The target is the copper chaperone CopZ from an Armatimonadota bacterium, possibly a single domain of it.

Target sequence: MVNRGYLYLYDTLYSFLRRKTMYIRLNAPDIVCNSCANAITNALSKLDGVQRVAVDIATKMVDVHFDEGKVTVQAILQRLDDAGFPATVDS

Starting minibinder sequence: PSEEERREQIKIILEAMRKILREEGYSEKEIERKTKFAAKALERRDPELLEELRRIFLEIRRRARFEEHRRYIDMILKLLRGEIEAERAR

The predicted pose of the binder on its target:
């Protein structure tokens, strides 16, 4: 049964579709270089509930996708502040 | 798989594609264009259209900002390869 090996992939994709995902965009004006971006990515990725992080050095923006049931915006902001990159939610 | 199961499987791939593209920052116009083509390829099960769809996913993967999206794209690519192999064996 060739198609039996693919059922778990459909289950995994379905689980991806059902995840509670929030998105925020943060301005972190102290970002200046790639080592800053790497530090931010590493710091946020260690928070349980943070799913994806992208840093734009030129605009000094951090995009975070997260599980709202596991982590708060406040926790994300605090982690950035602790890492030396205090940030505000971009309006 | 039954016709209902196949229809659900197509829906899962299309919704995952749409979710990934939206989260990667593609415009709604580009998302609609790509998912419309993907729907045609999957519904028709045309190996040549499915190969083009595979190339579209490879481009999305190459441009992807997020490792997690690349992992889901790899799963979709595996499903597409299986579909192409099945259709060519018929």
């Amino acid at each position: 049964m060739v198609n039996r090996g693919y059922l778990y992939l459909y289950d995994t994709l379905y689980s991806f579709l059902r995840r509670k995902t929030m998105y925020i965009r943060l301005n972190a004006p102290d970002i200046v270089c790639n080592s800053c971006a790497n530090a931010i990515t590493n710091a946020l990725s260690k928070l349980d509930g943070v799913q994806r992080v992208a840093v734009d050095i030129a605009t000094k923006m951090v995009d975070v996708h997260f599980d709202e049931g596991k982590v708060t915006v406040q926790a994300i902001l605090q982690r950035l502040d602790d890492a030396g990159f205090p940030a505000t939610v971009d309006s | 798989p039954s016709e209902e199961e196949r229809r659900e499987q197509i829906k899962i791939i299309l919704e995952a594609m749409r979710k990934i593209l939206r989260e990667e920052g593609y415009s709604e116009k580009e998302i609609e264009r790509k998912t419309k083509f993907a729907a045609k390829a999957l519904e028709r099960r045309d190996p040549e259209l499915l190969e083009e769809l595979r190339r579209i996913f490879l481009e999305i993967r190459r441009r992807a900002r997020f490792e997690e999206h690349r992992r889901y794209i790899d799963m979709i690519l595996k499903l597409l390869r299986g579909e192409i192999e099945a259709e060519r064996a018929r």

All structures and binding outcomes here were predicted by computer, and none was measured in an experiment.

The first mutant put proline in place of the binder's Ile76, and it ranked far lower than the starting design. Ile76, in helix 4, had rested against the target's Leu13, whereas the mutant could not be placed on the target with confidence. Proline lacks a backbone amide hydrogen and tends to break helices, so it probably distorted helix 4. The starting design remained the running best.

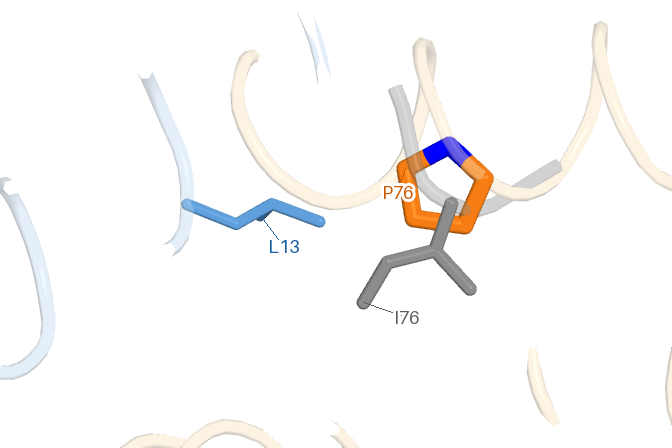
Proline (orange) in place of the binder's Ile76 (gray), laid onto the earlier pose beside the target's Leu13 (blue). Only one of the repeated predictions is pictured each time, with dashes for its possible hydrogen bonds; the text counts only contacts that most of the models share.

Glutamate in place of Lys19, methionine in place of Glu23 and valine in place of Arg65 together ranked higher. In helix 1, Lys19 had touched the target's Phe16 and Leu17; Glu19 kept Phe16 and formed a salt bridge with the target's Arg19. Met23 gave up a salt bridge to the target's Arg52 and lay against its Gln51. Val65, in a loop, lost a salt bridge to the target's Asp63, while the binder's nearby Glu67 gained a backbone hydrogen bond with the target's Ser45.

The new pairings may have outweighed the lost ones, but no mutation was tested alone. All three were carried into the new running best.

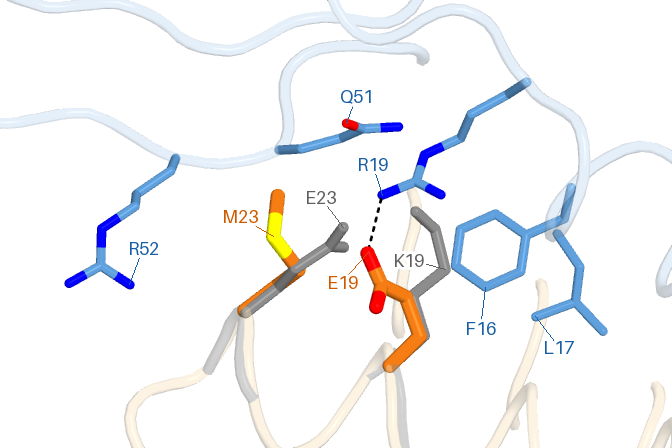
Glutamate in place of Lys19 and methionine in place of Glu23, with the old binder laid onto the new pose, near the target's Phe16, Arg19, Gln51 and Arg52.

With phenylalanine in place of Leu79, the binder underperformed in silico. The leucine, in helix 4, had nestled among the target's Tyr6, Leu9 and Tyr10, of which phenylalanine kept only Leu9. Both side chains are hydrophobic, so shape was the likely problem: a flat, rigid ring cannot always fill the space that suits a branched chain. Leu79 was retained.

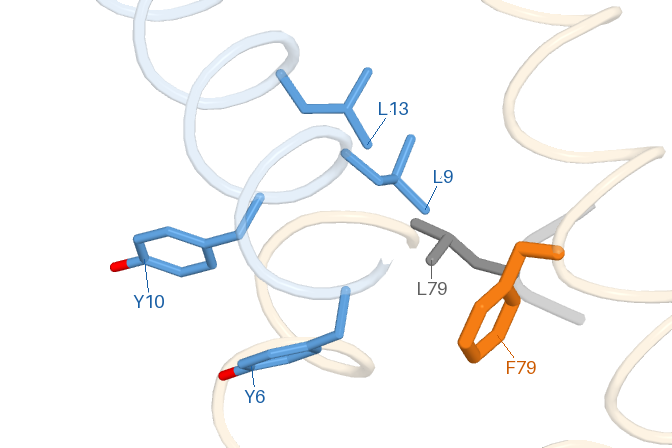
Phenylalanine in place of Leu79, beside the target's Tyr6, Leu9, Tyr10 and Leu13.

The next mutant combined glycine in place of Ala16, serine in place of Arg22 and aspartate in place of Glu68. Its predicted effect was strongly negative, and no reliable binding mode emerged. Ala16 had contacted the target's Phe16, Arg22 had only grazed its Arg52, and Glu68 had hydrogen-bonded to its Gln51 and the backbone of its Gly49. Glycine may have loosened helix 1, or the shorter aspartate may have fallen short of those partners.

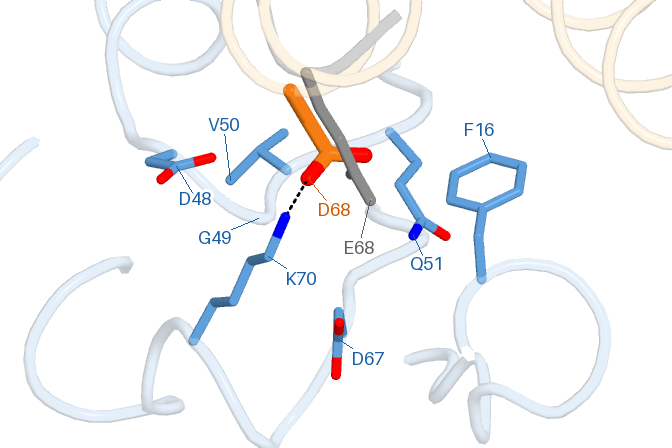
Aspartate in place of Glu68, near the target's Asp48, Gly49, Gln51 and Asp67.

Asparagine in place of Glu68 with aspartate in place of Leu79 ranked far worse than the running best. The binder's position became uncertain. Asparagine removed a negative charge near the target's Asp48 and Asp67, but also shortened a hydrogen-bonding side chain. Aspartate brought a charge to the hydrophobic site around the target's Leu9, where burial would probably be costly.

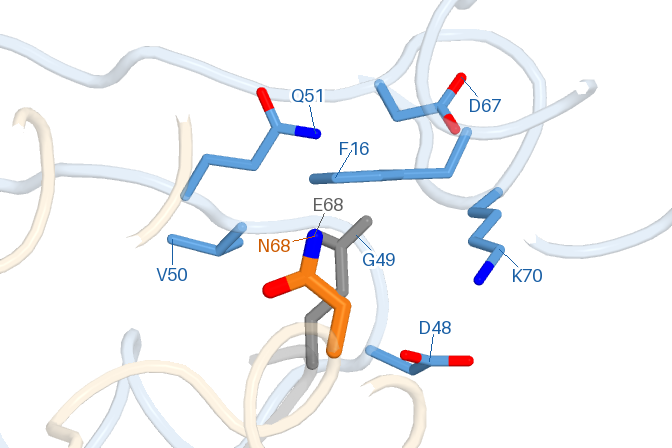
Asparagine in place of Glu68, laid onto the earlier pose near the target's Asp48, Gly49, Gln51 and Asp67.

A mutant carrying asparagine in place of Gln9, methionine in place of Phe66 and tyrosine in place of Leu79 was predicted to be strongly deleterious. It yielded no dependable complex. Gln9 had leaned on the target's Tyr10, and the loop residue Phe66 had covered the target's Ser45 and the stretch from Val50 to Val53. Flexible methionine may have been a poor substitute for that broad ring, and tyrosine may have fitted position 79 as awkwardly as phenylalanine.

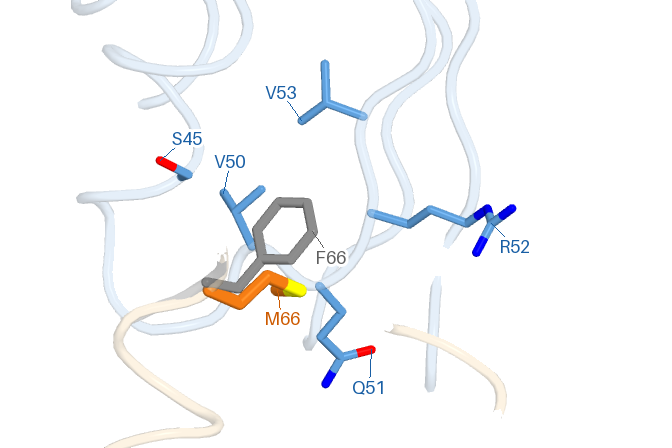
Methionine in place of Phe66, laid onto the earlier pose against the target's Ser45 and Val50 to Val53.

Serine in place of Ile76 ranked lower. The small polar side chain only skimmed the target's Leu9 and Leu13, and the binder shifted, with its Ala16 moving from the target's Phe16 to Leu13. Serine disturbs a helix less than proline does, so this suggested that the hydrophobic bulk of isoleucine itself helped to seat the binder.

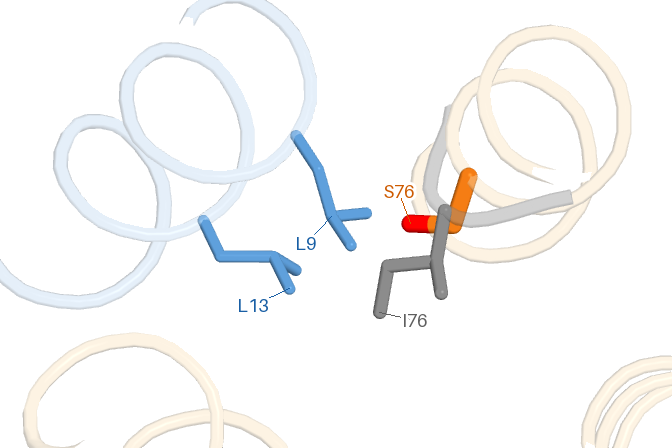
Serine in place of Ile76, with the old binder laid onto the new pose, beside the target's Leu9 and Leu13.

Histidine in place of Gly25, paired with threonine in place of Leu79, underperformed by a wide margin in silico. No bound arrangement could be trusted. Gly25 had made no lasting contact with the target, though its flexibility may have mattered to its loop. Threonine is shorter and more polar than leucine and less suited to helices, so it plausibly served the target's Tyr6, Leu9 and Tyr10 poorly.

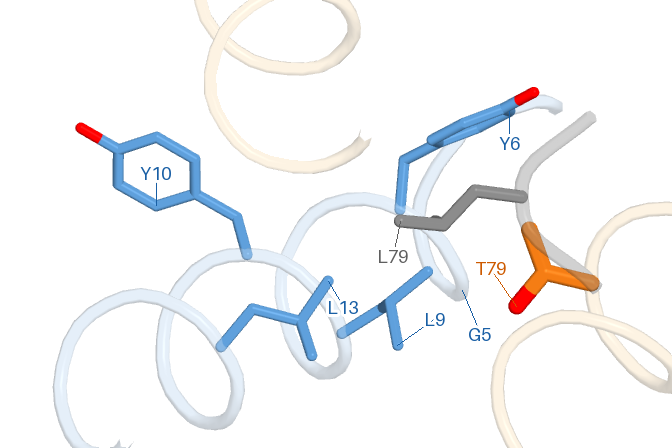
Threonine in place of Leu79, among the target's Tyr6, Leu9, Tyr10 and Leu13.

Lysine in place of Glu67 was predicted to be neutral. At the start of helix 4, either residue lay against the target's Lys46 and hydrogen-bonded to its Ser45. That bond joined backbone to backbone, which probably explained why reversing the side chain's charge mattered so little. The running best kept Glu67.

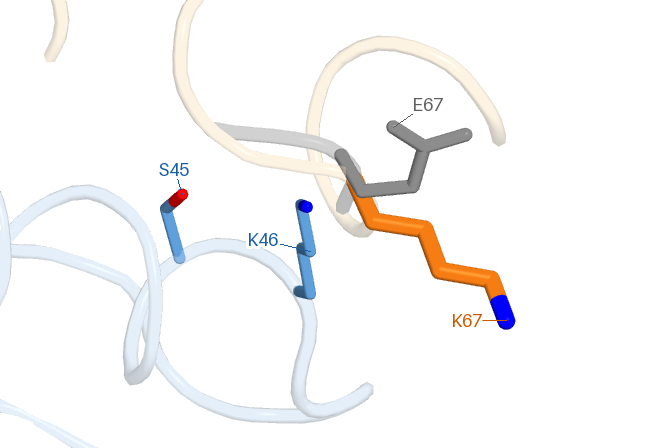
Lysine in place of Glu67, next to the target's Ser45 and Lys46.

Histidine in place of Gln9, alanine in place of Glu15 and asparagine in place of Phe66 came next, and the mutant ranked far lower. Its placement was unresolved. The original residues had contacted the target's Tyr10, its Leu17 and its strand around Arg52, respectively. Alanine and asparagine both offer less packing surface, a possible cause, although the three effects could not be separated.

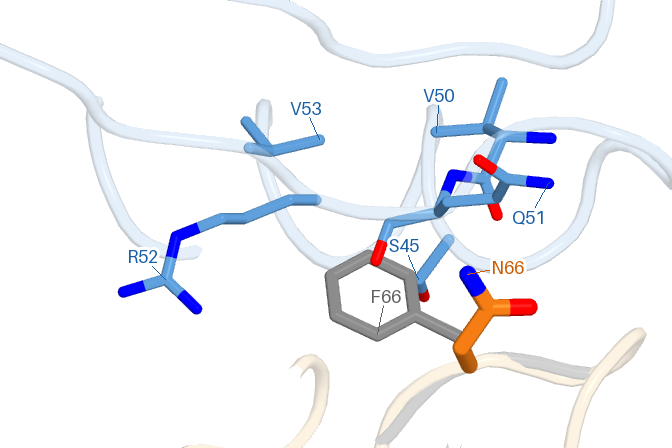
Asparagine in place of Phe66, laid onto the earlier pose by the target's Ser45 and Val50 to Val53.

For aspartate in place of Pro1, tyrosine in place of Ile20 and tyrosine in place of Arg71, the predicted effect was strongly negative. The modelled complex was too uncertain to interpret. Pro1 had had no regular partner, but Ile20 had pressed on the target's Phe16, and Arg71 had formed a salt bridge with its Asp48. Crowding at position 20 and loss of that charge pair were both plausible causes.

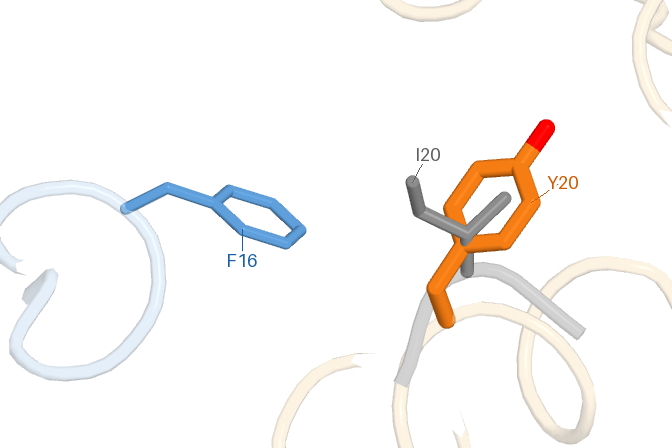
Tyrosine in place of Ile20, laid onto the earlier pose beside the target's Phe16.

The binder with leucine in place of Ala16, aspartate in place of Met23 and arginine in place of Phe66 ranked far worse. It found no well-defined position on the target. Leucine may have been too large where alanine had met the target's Phe16, and the other mutations put charges where nonpolar side chains had lain against the target's Gln51 and its neighbours.

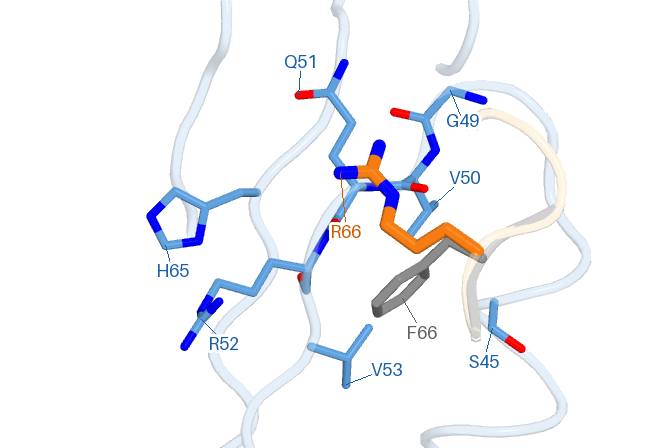
Arginine in place of Phe66, laid onto the earlier pose near the target's Ser45, Gln51, Arg52 and Val53.

Glycine in place of Leu79 was predicted to be deleterious. It removed the side chain that had reached the target's Tyr6, Leu9 and Tyr10, and left the binding mode in doubt. Alongside the phenylalanine result, this suggested that the site needed filling with a suitable shape, though glycine may also have weakened the helix.

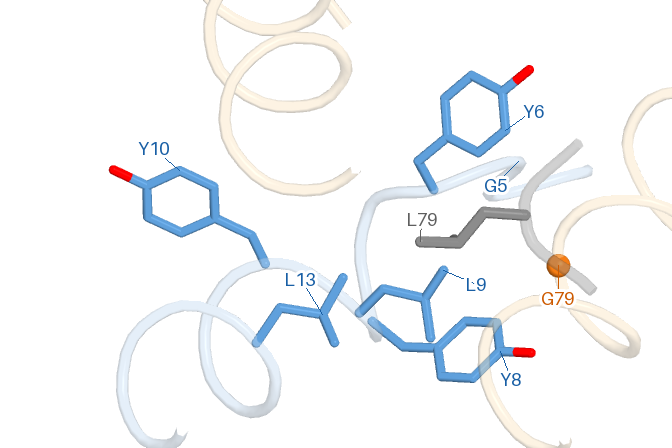
Glycine in place of Leu79, facing the target's Tyr6, Leu9, Tyr10 and Leu13.

Tyrosine in place of Glu68 with phenylalanine in place of Lys78 far outperformed the running best in silico. Glu68 had made hydrogen bonds, but its charge sat close to the target's acidic Asp48 and Asp67. Tyr68 instead hydrogen-bonded to that Asp67 and spread across the target's Phe16, Arg19, Asp48, Gly49 and Gln51. Further along helix 4, Phe78 met the target's Tyr6 and Leu9, as lysine had.

Relief of repulsion and broader packing at position 68 offered one explanation, and a more hydrophobic contact at position 78 another. Neither was isolated, and both mutations entered the running best.

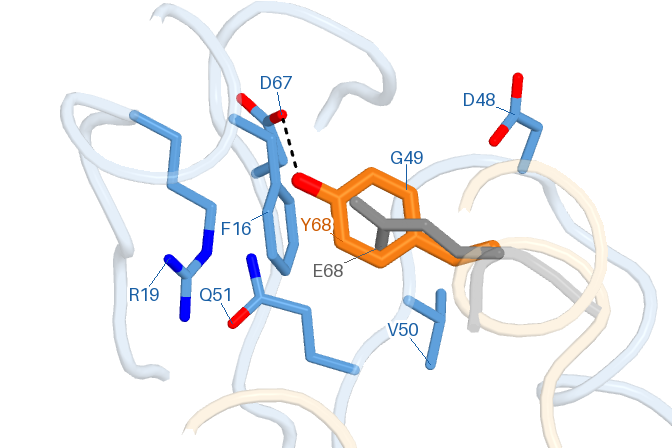
Tyrosine in place of Glu68, among the target's Phe16, Arg19, Asp48, Gly49, Gln51 and Asp67.

Aspartate in place of Arg22 ranked better. In helix 1, the arginine had held its positive charge near the target's Arg52, with which aspartate now formed a salt bridge. The gain belonged to this mutation alone, most likely because it turned repulsion into attraction. Asp22 was carried forward.

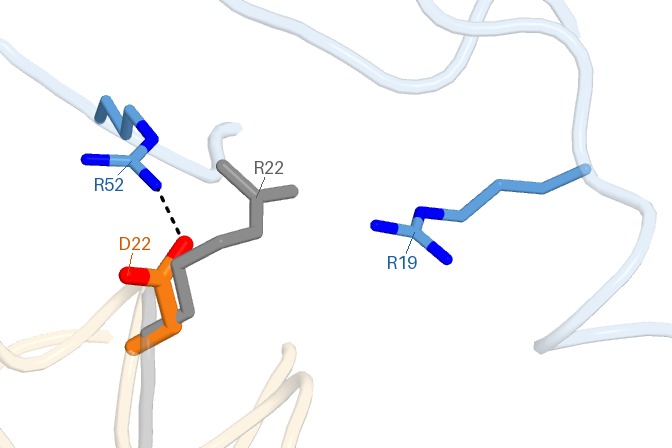
Aspartate in place of Arg22, near the target's Arg19 and Arg52.

Leucine in place of Tyr72 together with phenylalanine in place of Leu79 ranked far lower. Tyr72, in helix 4, had spanned the target's Leu13 and Phe16, but leucine reached only Phe16. Phe79 again lost the target's Tyr10, and the binder's Met23 came away from the target's Phe16 and Arg19. Packing seemed to thin along the target's helix, and neither mutation was kept.

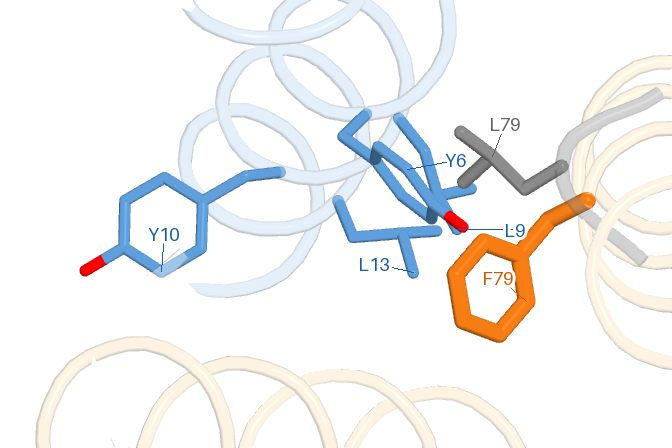
Phenylalanine in place of Leu79, alongside the target's Tyr6, Leu9, Tyr10 and Leu13.

A mutant with aspartate in place of Glu8, phenylalanine in place of Ile12 and phenylalanine in place of Ile76 was predicted to be strongly deleterious. Position 8 stayed at the fringe of the interface. Phe12 added the target's Tyr10 and Leu17 to its partners, and Phe76 added the target's Leu9. However, the binder's Ile13 lost the target's Tyr10, and the binder's Tyr72 lost the target's Leu13. The larger rings may have displaced their neighbours, although the contacts alone did not explain so large a drop.

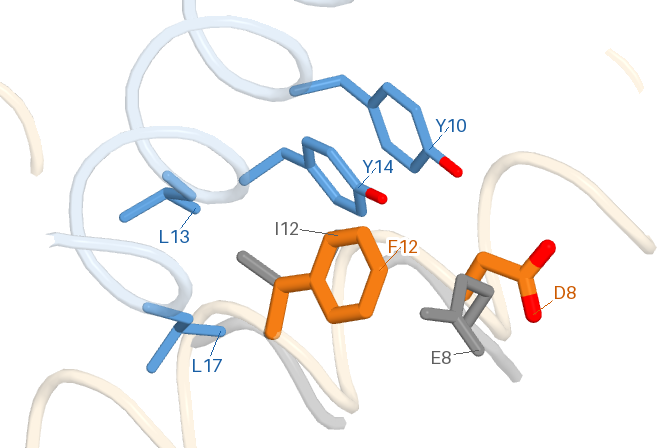
Phenylalanine in place of Ile12 and aspartate in place of Glu8, beside the target's Tyr10, Leu13, Tyr14 and Leu17.

The best design overall carried Glu19, Asp22, Met23, Val65, Tyr68 and Phe78. It ranked far higher than the starting design, and its interface was predicted with confidence.

Final sequence: PSEEERREQIKIILEAMREILDMEGYSEKEIERKTKFAAKALERRDPELLEELRRIFLEIRRRAVFEYHRRYIDMILFLLRGEIEAERAR

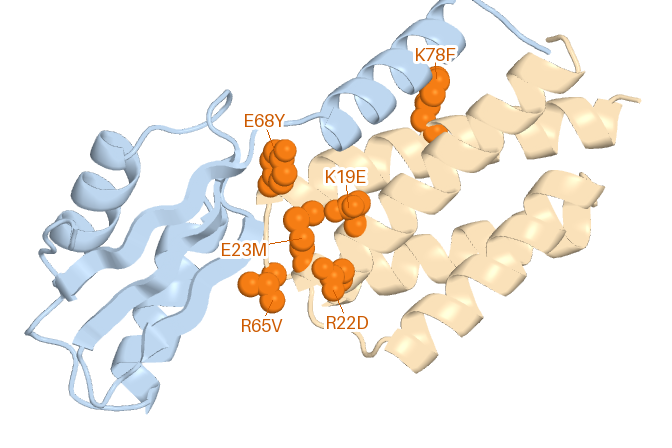
The whole final complex, with the target pale blue, the binder pale orange and the side chains that differ from the start as orange spheres.

Against this target, the predictions favored a closely fitted hydrophobic face along the helix bearing the target's Tyr6, Leu9, Tyr10, Leu13 and Phe16. The clearest evidence was for branched aliphatic side chains at the binder's Ile76 and Leu79. Its Ile12, small Ala16, Ile20 and aromatic Tyr72 and Phe78 also lined that face, though they were changed only in combinations. With the same caution, the predictions favored aromatic rings at binder positions 66 and 68, over the target's loop and strand from Asp48 to Val53.

Around this core they favored complementary charges: the binder's Glu19 and Asp22 facing the target's Arg19 and Arg52, and the binder's Arg71 facing the target's Asp48. Binder position 67, which hydrogen-bonded through its backbone, accepted either charge. The predictions argued against proline or serine at position 76, rings or small or polar residues at position 79, loss of the ring at position 66, and like charges facing the target's Arg52 or, less certainly, its Asp48 and Asp67.